The target was the bacterial protein uS9, a component of the small ribosomal subunit. Its binding site was largely helical, with the nonpolar side chains of valine, methionine, isoleucine, leucine and phenylalanine bordered by charged residues. The binder was an 86-residue miniprotein. All structures and binding effects described here were computed, and experiments would be needed to confirm them.

Target sequence: MNTISGRRKEATAVVRLTKGTGVVTVNKKSIDEYFGRDVAKMIVRQPLVLTKNAEAYDVDAKVQGGGSFGQAGAIRLAISKALLEENPELRAELKKAGYLTRDSRVKERKKVGLKKARKSPQFSKR

Starting binder sequence: QPESDEEIIRRFVRRVLREMLENGGRLSQEEFRELVRRQFEETRAQISSDDDELEEELELARETLFTIVRFGLEHLEDFLRIFLAQ

In silico complex, binder last:
């Protein structure tokens, strides 16, 4: 029943879990109305699916700031922390999935030369 | 008819999930990880936009697929149902 927060990039989310049937609302809209991209919807639902709680709780999320995927990530973190408060035994599973970290544990473009692979073709003609 | 970037990402995810369904007992976890890596790079090359939001979407799709591979294919149908739900 506690309100739990999560952040990702510039997005912040506040989530409340209650025993229910799996209804997910974001800013007073259904998840399908709020998020237009399938990947964002999947990100929000991941911790519930992974822990087999997708039909055990209703989720009430409020989110602001950032872009859609930052918001989805913030909600995912908040849900994961709320699940952990409800059942501490889930810590290992949620941690292994990477759902308990605010920063994506994969900042693959941080010091890697992947940016060169994404340079404009106009500059790569040589 | 050119695909939009969203359609390209959706095709990436669907293709990988279909391969996991069809080959779940025949490929190792590392072979599925290689499939994800290869399909990610091919998809990234098809995307024309340099939008940060789109790039993050693609990265998160890849992370999601790696999670499915890591936790085993027993969750595959649950993820398919959510991702492909209409």
């Amino acid at each position: 029943m506690n309100t739990i927060s999560g952040r990702r990039k510039e997005a912040t989310a506040v989530v409340r879990l209650t025993k229910g049937t799996g209804v997910v609302t974001v800013n007073k809209k259904s998840i399908d109305e709020y998020f237009g991209r399938d990947v964002a919807k999947m990100i929000v639902r991941q911790p519930l699916v992974l822990t087999k709680n997708a039909e055990a709780y209703d989720v009430d999320a409020k989110v602001q700031g950032g872009g859609s995927f930052g918001q989805a990530g913030a909600i995912r973190l908040a849900i994961s922390k709320a699940l952990l408060e409800e059942n501490p035994e889930l810590r290992a599973e949620l941690k292994k999935a990477g759902y308990l970290t605010r920063d994506s544990r994969v900042k693959e473009r941080k010091k890697v030369g992947l940016k060169k692979a994404r340079k404009s073709p106009q500059f790569s003609k040589r | 008819q050119p695909e939009s970037d969203e359609e390209i990402i959706r095709r990436f995810v669907r293709r990988v999930l279909r391969e996991m369904l069809e080959n779940g007992g025949r490929l190792s976890q590392e072979e599925f990880r290689e499939l994800v890596r290869r399909q990610f790079e091919e998809t990234r090359a098809q995307i024309s936009s340099d939008d940060d939001e789109l790039e993050e979407e693609l990265e998160l799709a890849r992370e999601t697929l790696f999670t499915i591979v890591r936790f085993g294919l027993e969750h595959l149908e649950d993820f398919l149902r959510i991702f492909l739900a209409q």

In the starting model, the binder's first helix paired Glu6 with target Arg37 and Arg10 with target Asp38. Its third helix ran from target Arg8, Lys9 and Phe69, past Val39, Met42 and Gln46, to Leu50 and Lys96, and its fourth helix lay against Asp38, Met42, Gln46, Val49 and Leu50. Each variant was compared with the baseline, the best design up to that point, and its substitutions were carried forward only if it was predicted to improve binding. All substitutions were in the binder.

Leu54Asp + His75Tyr was disfavored by the calculation. Leu54 had only grazed target Arg37, whereas the aspartate formed a salt bridge with it. His75 had rested on target Leu50, and the larger tyrosine ring reached Val49 as well. Both changes looked chemically reasonable, so the contacts did not explain the result.

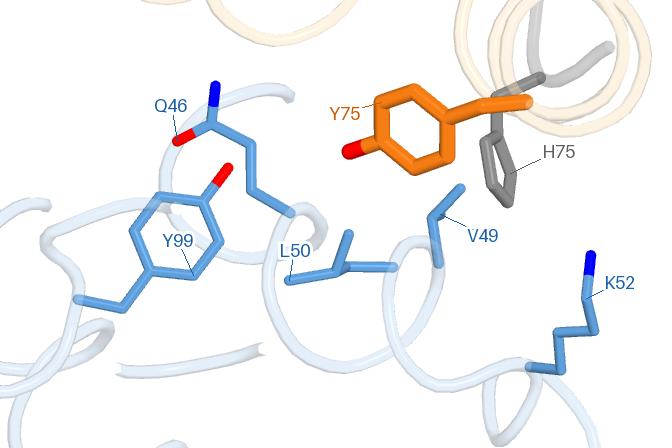
His75Tyr beside target Val49, Leu50 and Tyr99, with the old side chain in gray, the new one in orange and target residues in blue. Only one of the repeated predictions is pictured each time, with dashes for its possible hydrogen bonds; the text goes by what most predictions agree on, which may be fewer bonds.

Glu56Arg + Phe79Leu was predicted to impair binding severely, and no reliable complex emerged. Glu56 had formed salt bridges with target Arg8 and Lys9, so an arginine probably replaced attraction with repulsion. Leucine may also have covered target Gln46 and Val49 less fully than the Phe79 ring had.

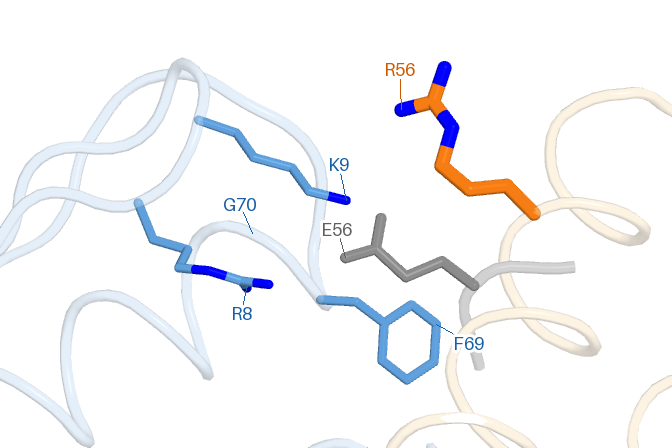
Glu56Arg with target Arg8, Lys9 and Phe69.

Arg62His + Arg70Asp left predicted binding essentially unchanged. Neither residue at position 62 kept in contact with the target. Arg70 had donated a hydrogen bond to the backbone of target Lys96, which aspartate did not replace, suggesting that this bond contributed little in the starting design.

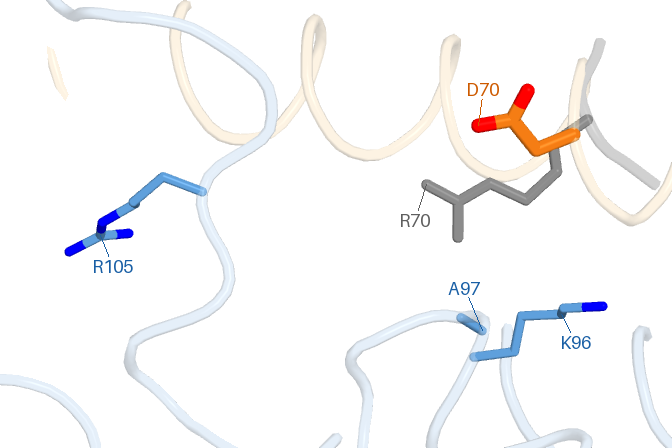
Arg70Asp with target Lys96, Ala97 and Arg105.

For Thr67Trp + Asp78Val, the calculation showed no clear preference. Thr67 had just reached target Ala97 and Tyr99, while tryptophan lay against Gln46, Leu50 and Tyr99 and hydrogen-bonded to the last. Valine lost the faint contact of Asp78 with target Val49. The binder also moved, bringing its Val13 onto Met42 and its Arg14 into a salt bridge with Asp38, but losing the packing of Ala61 on Val39 and the hydrogen bond from Thr64 to Gln46. Gains and losses may have cancelled.

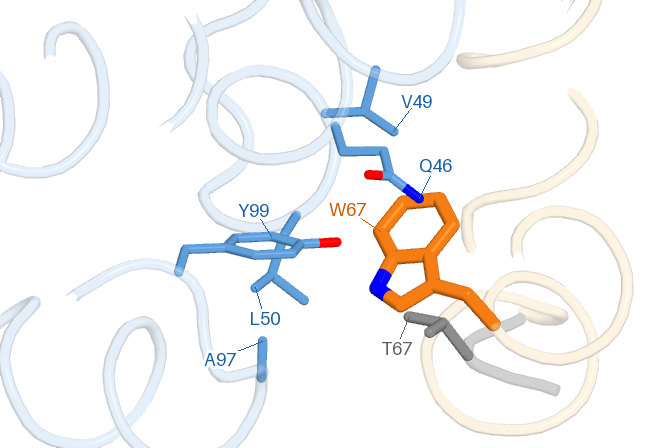
Thr67Trp with target Gln46, Leu50 and Tyr99.

Glu57Lys + Phe71Trp was strongly disfavored by the calculation, which found no dependable placement for the binder. Glu57 had lain against target Arg37, Val39 and Phe69 and paired with the arginine's charge, which lysine would be expected to repel. Phe71 had sat among target Leu50, Glu93, Lys96 and Ala97, where a bulkier indole may not have fitted.

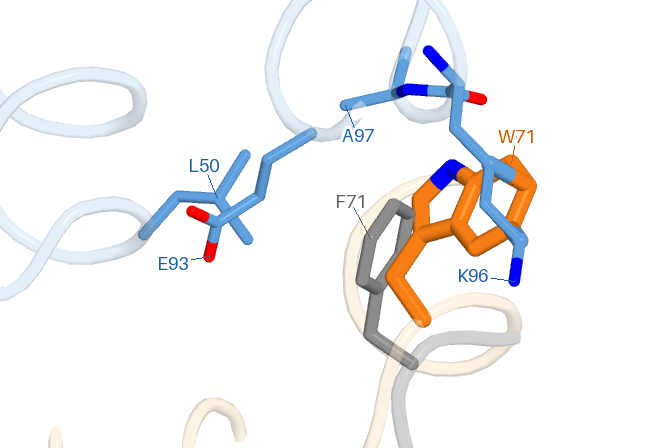
Phe71Trp with target Leu50, Glu93, Lys96 and Ala97.

A large loss of binding was predicted for Glu6Trp + Leu60Phe. Tryptophan still touched target Arg37 but could not form the salt bridge that Glu6 had made. Phenylalanine kept the contacts of Leu60 with target Ile43 and Phe69 and extended to Arg8. The missing charge pair or crowding around the new ring could have been responsible.

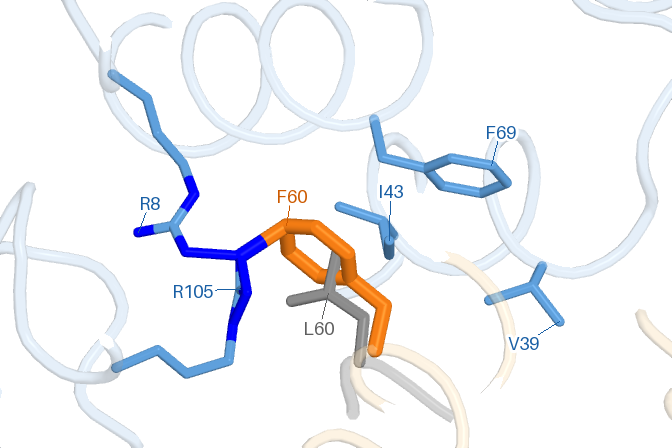
Leu60Phe with target Arg8, Ile43 and Phe69.

Thr64Met + His75Tyr was predicted to improve binding and became the baseline. In a shifted pose, methionine gave up the threonine's hydrogen bond to target Gln46 but still lay against Met42 and Gln46, a surface plausibly suited to a longer, flexible nonpolar side chain. Tyr75 again added target Val49 to the Leu50 contact. Because the same tyrosine had been disfavored alongside Leu54Asp, the partner substitution appeared to matter, although neither was tested alone.

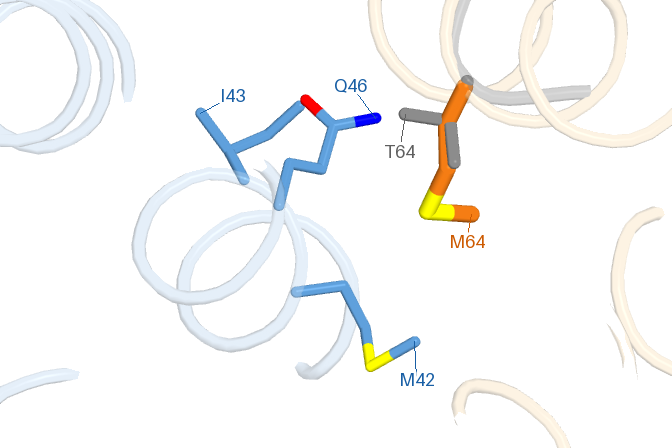
Thr64Met with target Met42, Ile43 and Gln46.

Glu56Pro + Tyr75Leu was heavily disfavored by the calculation and gave no trustworthy pose. Proline removed the charge that had paired with target Arg8 and Lys9 and, lacking a backbone amide hydrogen, may have distorted the third helix. Leucine removed the aromatic ring that had covered target Val49 and Leu50.

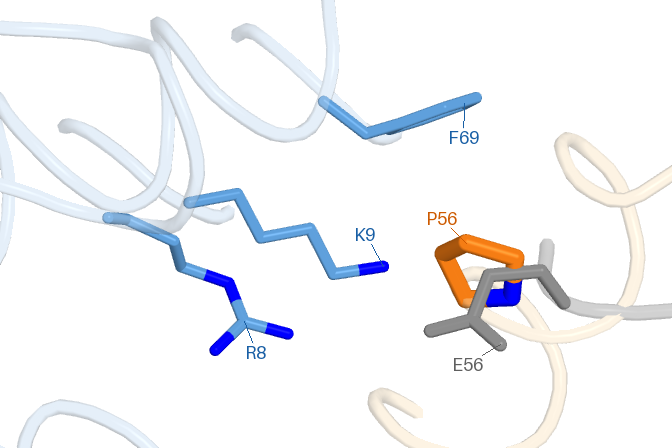
Glu56Pro with target Arg8, Lys9 and Phe69.

Phe66Asn + Ile82Val made little difference to predicted binding. Position 66 had no lasting contact with the target before or after. In this baseline Ile82 leaned on target Arg45, and the shorter valine only brushed Arg45 and Val49, a small loss that was apparently tolerated.

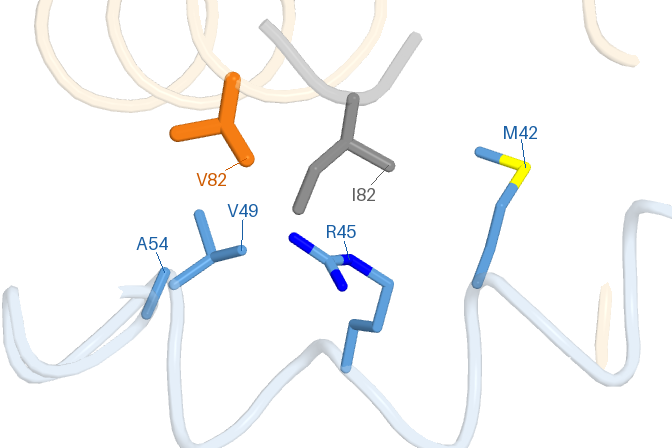
Ile82Val with target Met42, Arg45 and Val49.

Glu6Arg + Arg14Thr was strongly favored by the calculation and replaced the baseline. Glu6 had paired with target Arg37, whereas Arg6 lay against the neighboring Asp38 and formed a salt bridge with it. Position 14 stayed off the target. The binder shifted so that its Asp5 and Glu53 both paired with Arg37, while Glu53 left target Gly67 and Ser68 and Glu56 lost its salt bridge to Arg8. The predicted gain probably reflected better charge matching around Arg37 and Asp38, though the two substitutions were not separated.

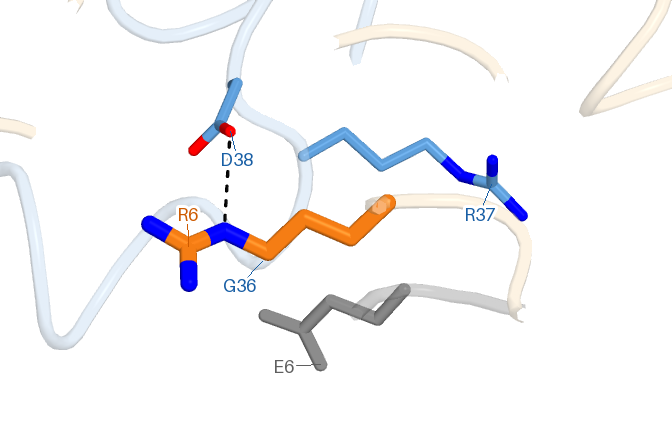
Glu6Arg with target Gly36, Arg37 and Asp38.

Glu53Val + Arg70His was predicted to impair binding greatly. Valine lost the packing and salt bridge of Glu53 with target Arg37, and histidine lost the packing and backbone hydrogen bond of Arg70 with target Lys96. As the binder moved, the Asp5–Arg37 and Arg6–Asp38 pairs broke, as did the hydrogen bond from its Glu57 to the Asp38 backbone. Since losing Arg70 had been tolerated earlier, Glu53Val was the likelier cause, although the baseline had since changed.

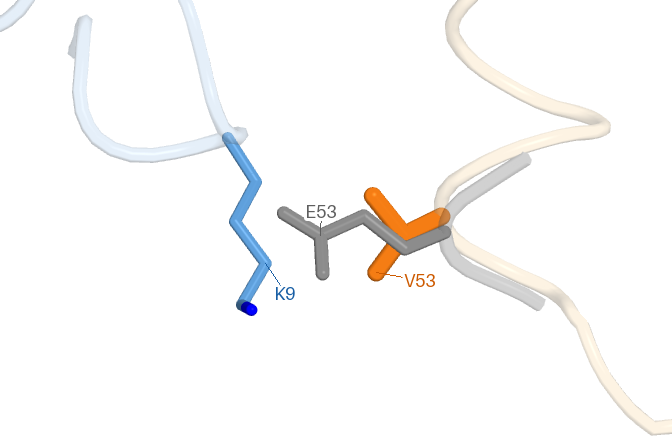
Glu53Val with target Lys9, the old binder superimposed on the new pose.

The calculation sharply disfavored Glu57Met + Ile82Lys, leaving the binder's position uncertain. In this baseline Glu57 both paired with target Arg37 and accepted hydrogen bonds from the backbone of Asp38 and Val39. Methionine offered similar length without the carboxylate needed for these interactions. Lysine, meanwhile, introduced a charge where Ile82 had lain against the nonpolar target residues Met42 and Val49.

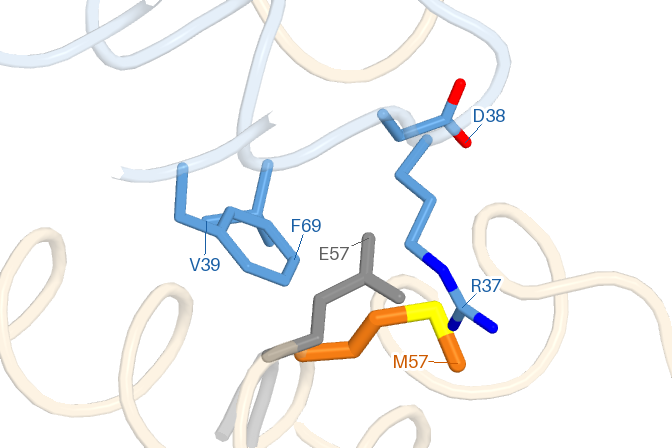
Glu57Met with target Arg37, Asp38, Val39 and Phe69, the variant superimposed on the earlier design's pose.

Arg10Phe + Ile47Ala was also predicted to impair binding severely, with no well-defined complex. Phenylalanine could not replace the salt bridge between Arg10 and target Asp38. Ile47 lay in a binder loop without persistent target contact, so any effect of shortening it was probably indirect.

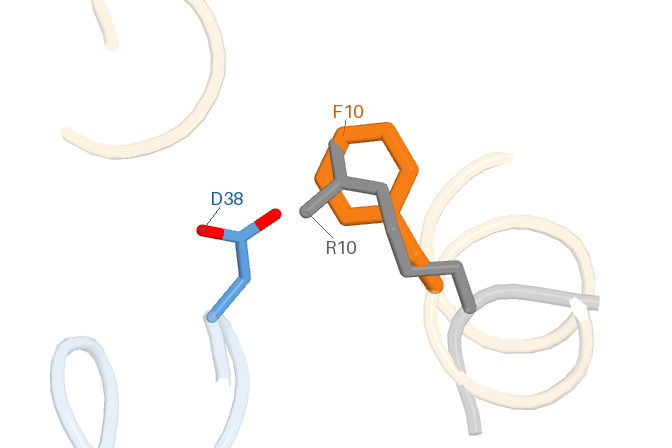
Arg10Phe with target Asp38.

With Ser49Ala + Glu53Tyr, predicted binding fell steeply and no convincing pose was found. Ser49, another binder loop residue, had not engaged the target. Tyrosine, like valine before it, removed the negative charge that Glu53 presented to target Arg37, supporting the inference that an acidic side chain mattered here.

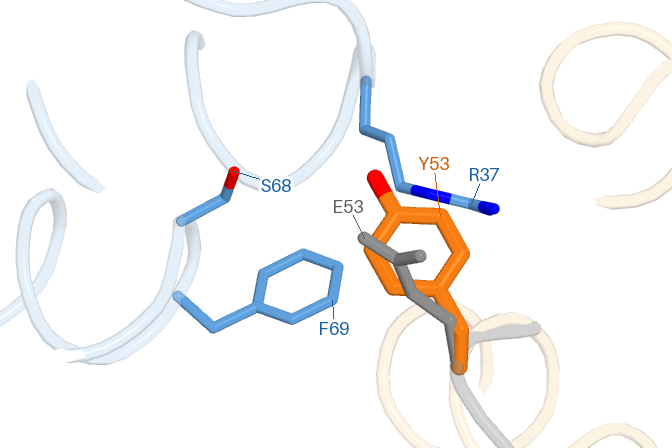
Glu53Tyr with target Arg37, Ser68 and Phe69, the variant superimposed on the earlier design's pose.

Ile47Met + Glu57Arg was strongly disfavored by the calculation and could not be placed reliably. Position 47 had been away from the interface. Arginine at position 57 would have brought a positive charge up to target Arg37 and could not have accepted the backbone hydrogen bonds of Asp38 and Val39, making it the more probable cause.

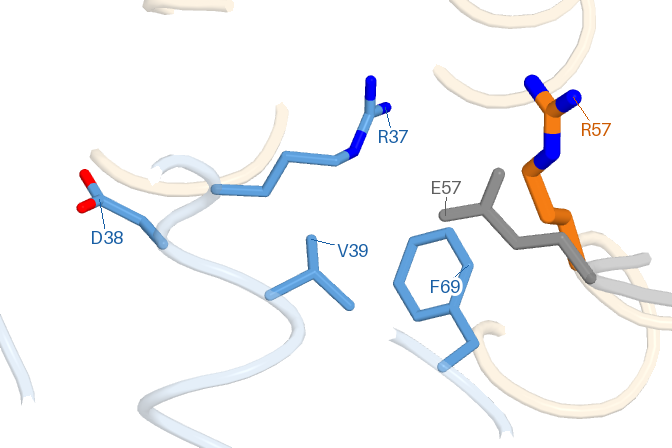
Glu57Arg with target Arg37, Asp38, Val39 and Phe69.

Arg10Glu + Ala61Gly was predicted to weaken binding considerably. Arg10 had paired with target Asp38, whereas glutamate formed a salt bridge with Arg37 but sat close to the like charge of Asp38. Glycine, like Ala61, only skimmed target Val39, though it may have loosened the helix. The pose shifted, and binder Val13 reached Met42, while Arg6 gained a backbone hydrogen bond to Arg37 but approached its positive charge. The Asp5–Arg37 and Arg6–Asp38 pairs and the packing of Glu53 on Arg37 were lost, which apparently outweighed the new contacts.

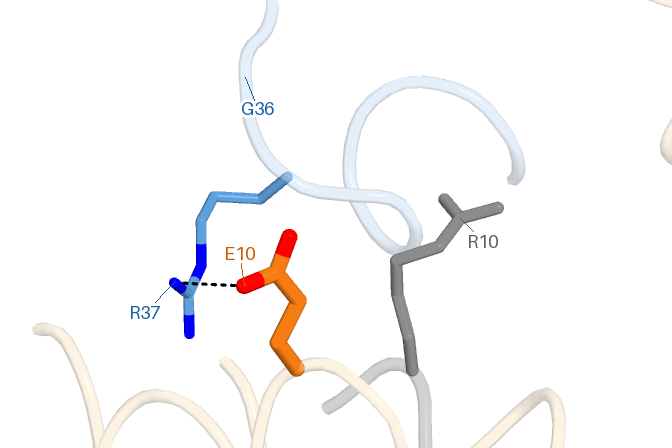
Arg10Glu with target Gly36 and Arg37, the old binder superimposed on the new pose.

The calculation markedly disfavored Ser49Gly + Arg62Leu. Neither position held a steady contact with the target before or after, yet the binder moved. Its Arg10 settled against Asp38, but Arg6 lost its salt bridge there and lay against the like-charged Arg37, which lost its pairing with Asp5 and its packing with Glu53. This mismatch could account for the result, but the contacts did not show why the substitutions caused the movement.

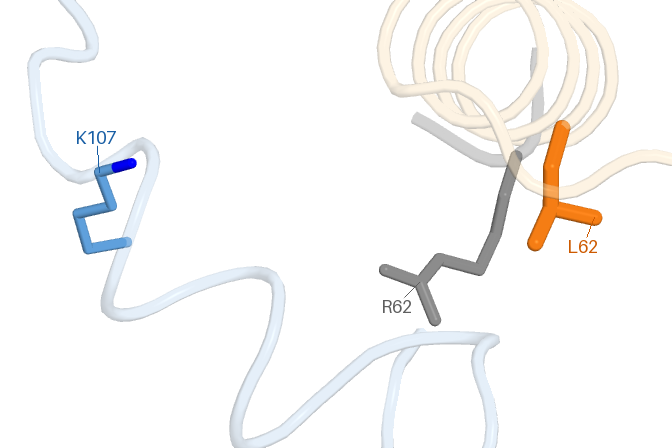
Arg62Leu with target Lys107.

Glu57Trp + Tyr75Leu was predicted to impair binding greatly, and the complex was poorly defined. Tryptophan put a bulky, uncharged ring where the glutamate had engaged target Arg37 and the adjoining backbone. Leucine could supply neither the aromatic surface that Tyr75 laid on target Val49 and Leu50 nor the hydrogen bond it made to Tyr99 in this baseline.

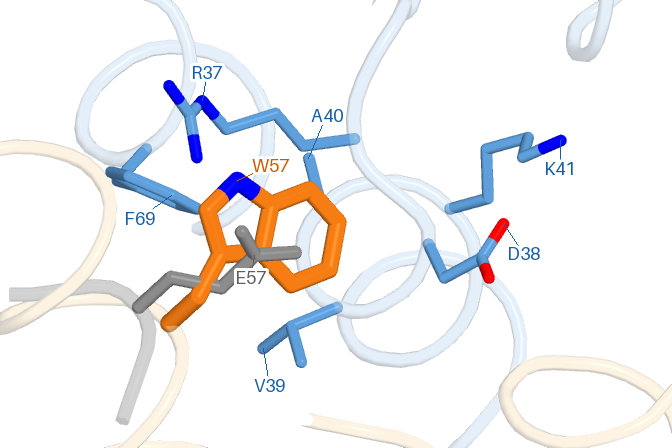
Glu57Trp with target Arg37, Asp38, Val39 and Phe69, the variant superimposed on the earlier design's pose.

Arg70Trp + Phe71Leu was heavily disfavored by the calculation, again without a reliable pose. Arg70 had lain along target Lys96 and hydrogen-bonded to its backbone, while Phe71 had rested on Leu50, Lys96 and Ala97. Leucine may have underfilled that space, or tryptophan may have crowded its edge.

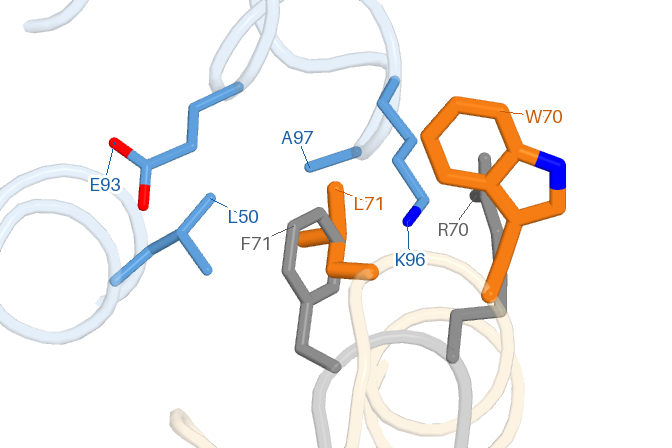
Arg70Trp + Phe71Leu with target Leu50, Glu93, Lys96 and Ala97, the variant superimposed on the earlier design's pose.

The best design overall carried Glu6Arg + Arg14Thr + Thr64Met + His75Tyr. It was predicted to bind far better than the starting design, and its interface was modelled with confidence.

Final binder sequence: QPESDREIIRRFVTRVLREMLENGGRLSQEEFRELVRRQFEETRAQISSDDDELEEELELAREMLFTIVRFGLEYLEDFLRIFLAQ

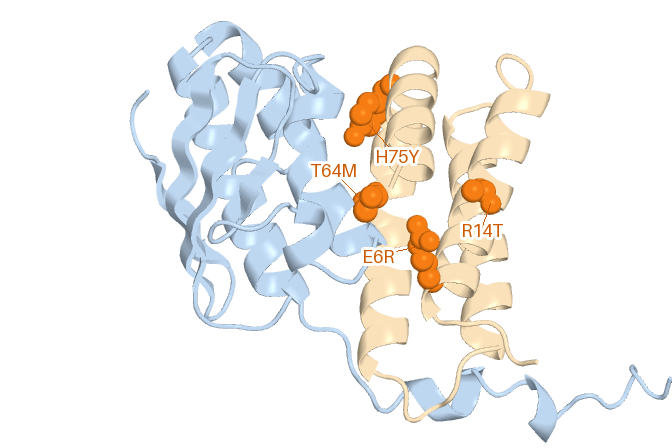
The whole final complex, with the target in pale blue, the binder in pale orange and the side chains that differ from the start as orange spheres.

Taken together, the predictions favored a binder that matched the adjacent, opposite charges of target Arg37 and Asp38. Acidic side chains at binder positions 5, 53 and 57 met Arg37, and arginines at 6 and 10 met Asp38. Glutamate appeared especially well suited to position 57, where it also bonded to the target backbone, and every variant that replaced it was strongly disfavored.

Beyond this charged region, the predictions favored nonpolar cover. Binder Leu60 lay on target Ile43 and Phe69, Met64 on Met42 and Gln46, Phe71 on Leu50, Lys96 and Ala97, and Tyr75 on Val49 and Leu50, with its hydrogen bond reaching Tyr99. Binder Phe79, Ile82 and Phe83 gathered around target Met42, and Gln86 added hydrogen bonds to Arg45 and the Asp38 backbone.

Because substitutions came in pairs, preferences at single positions remained inferences. With that reservation, the predictions argued against removing or reversing the charges at binder positions 10, 53, 56 and 57, enlarging Leu60 or Phe71, or reducing the aromatic residues at 71, 75 and 79 to leucine. They favored keeping these features and avoiding any change, even one away from the interface, that brought like charges together at target Arg37 and Asp38.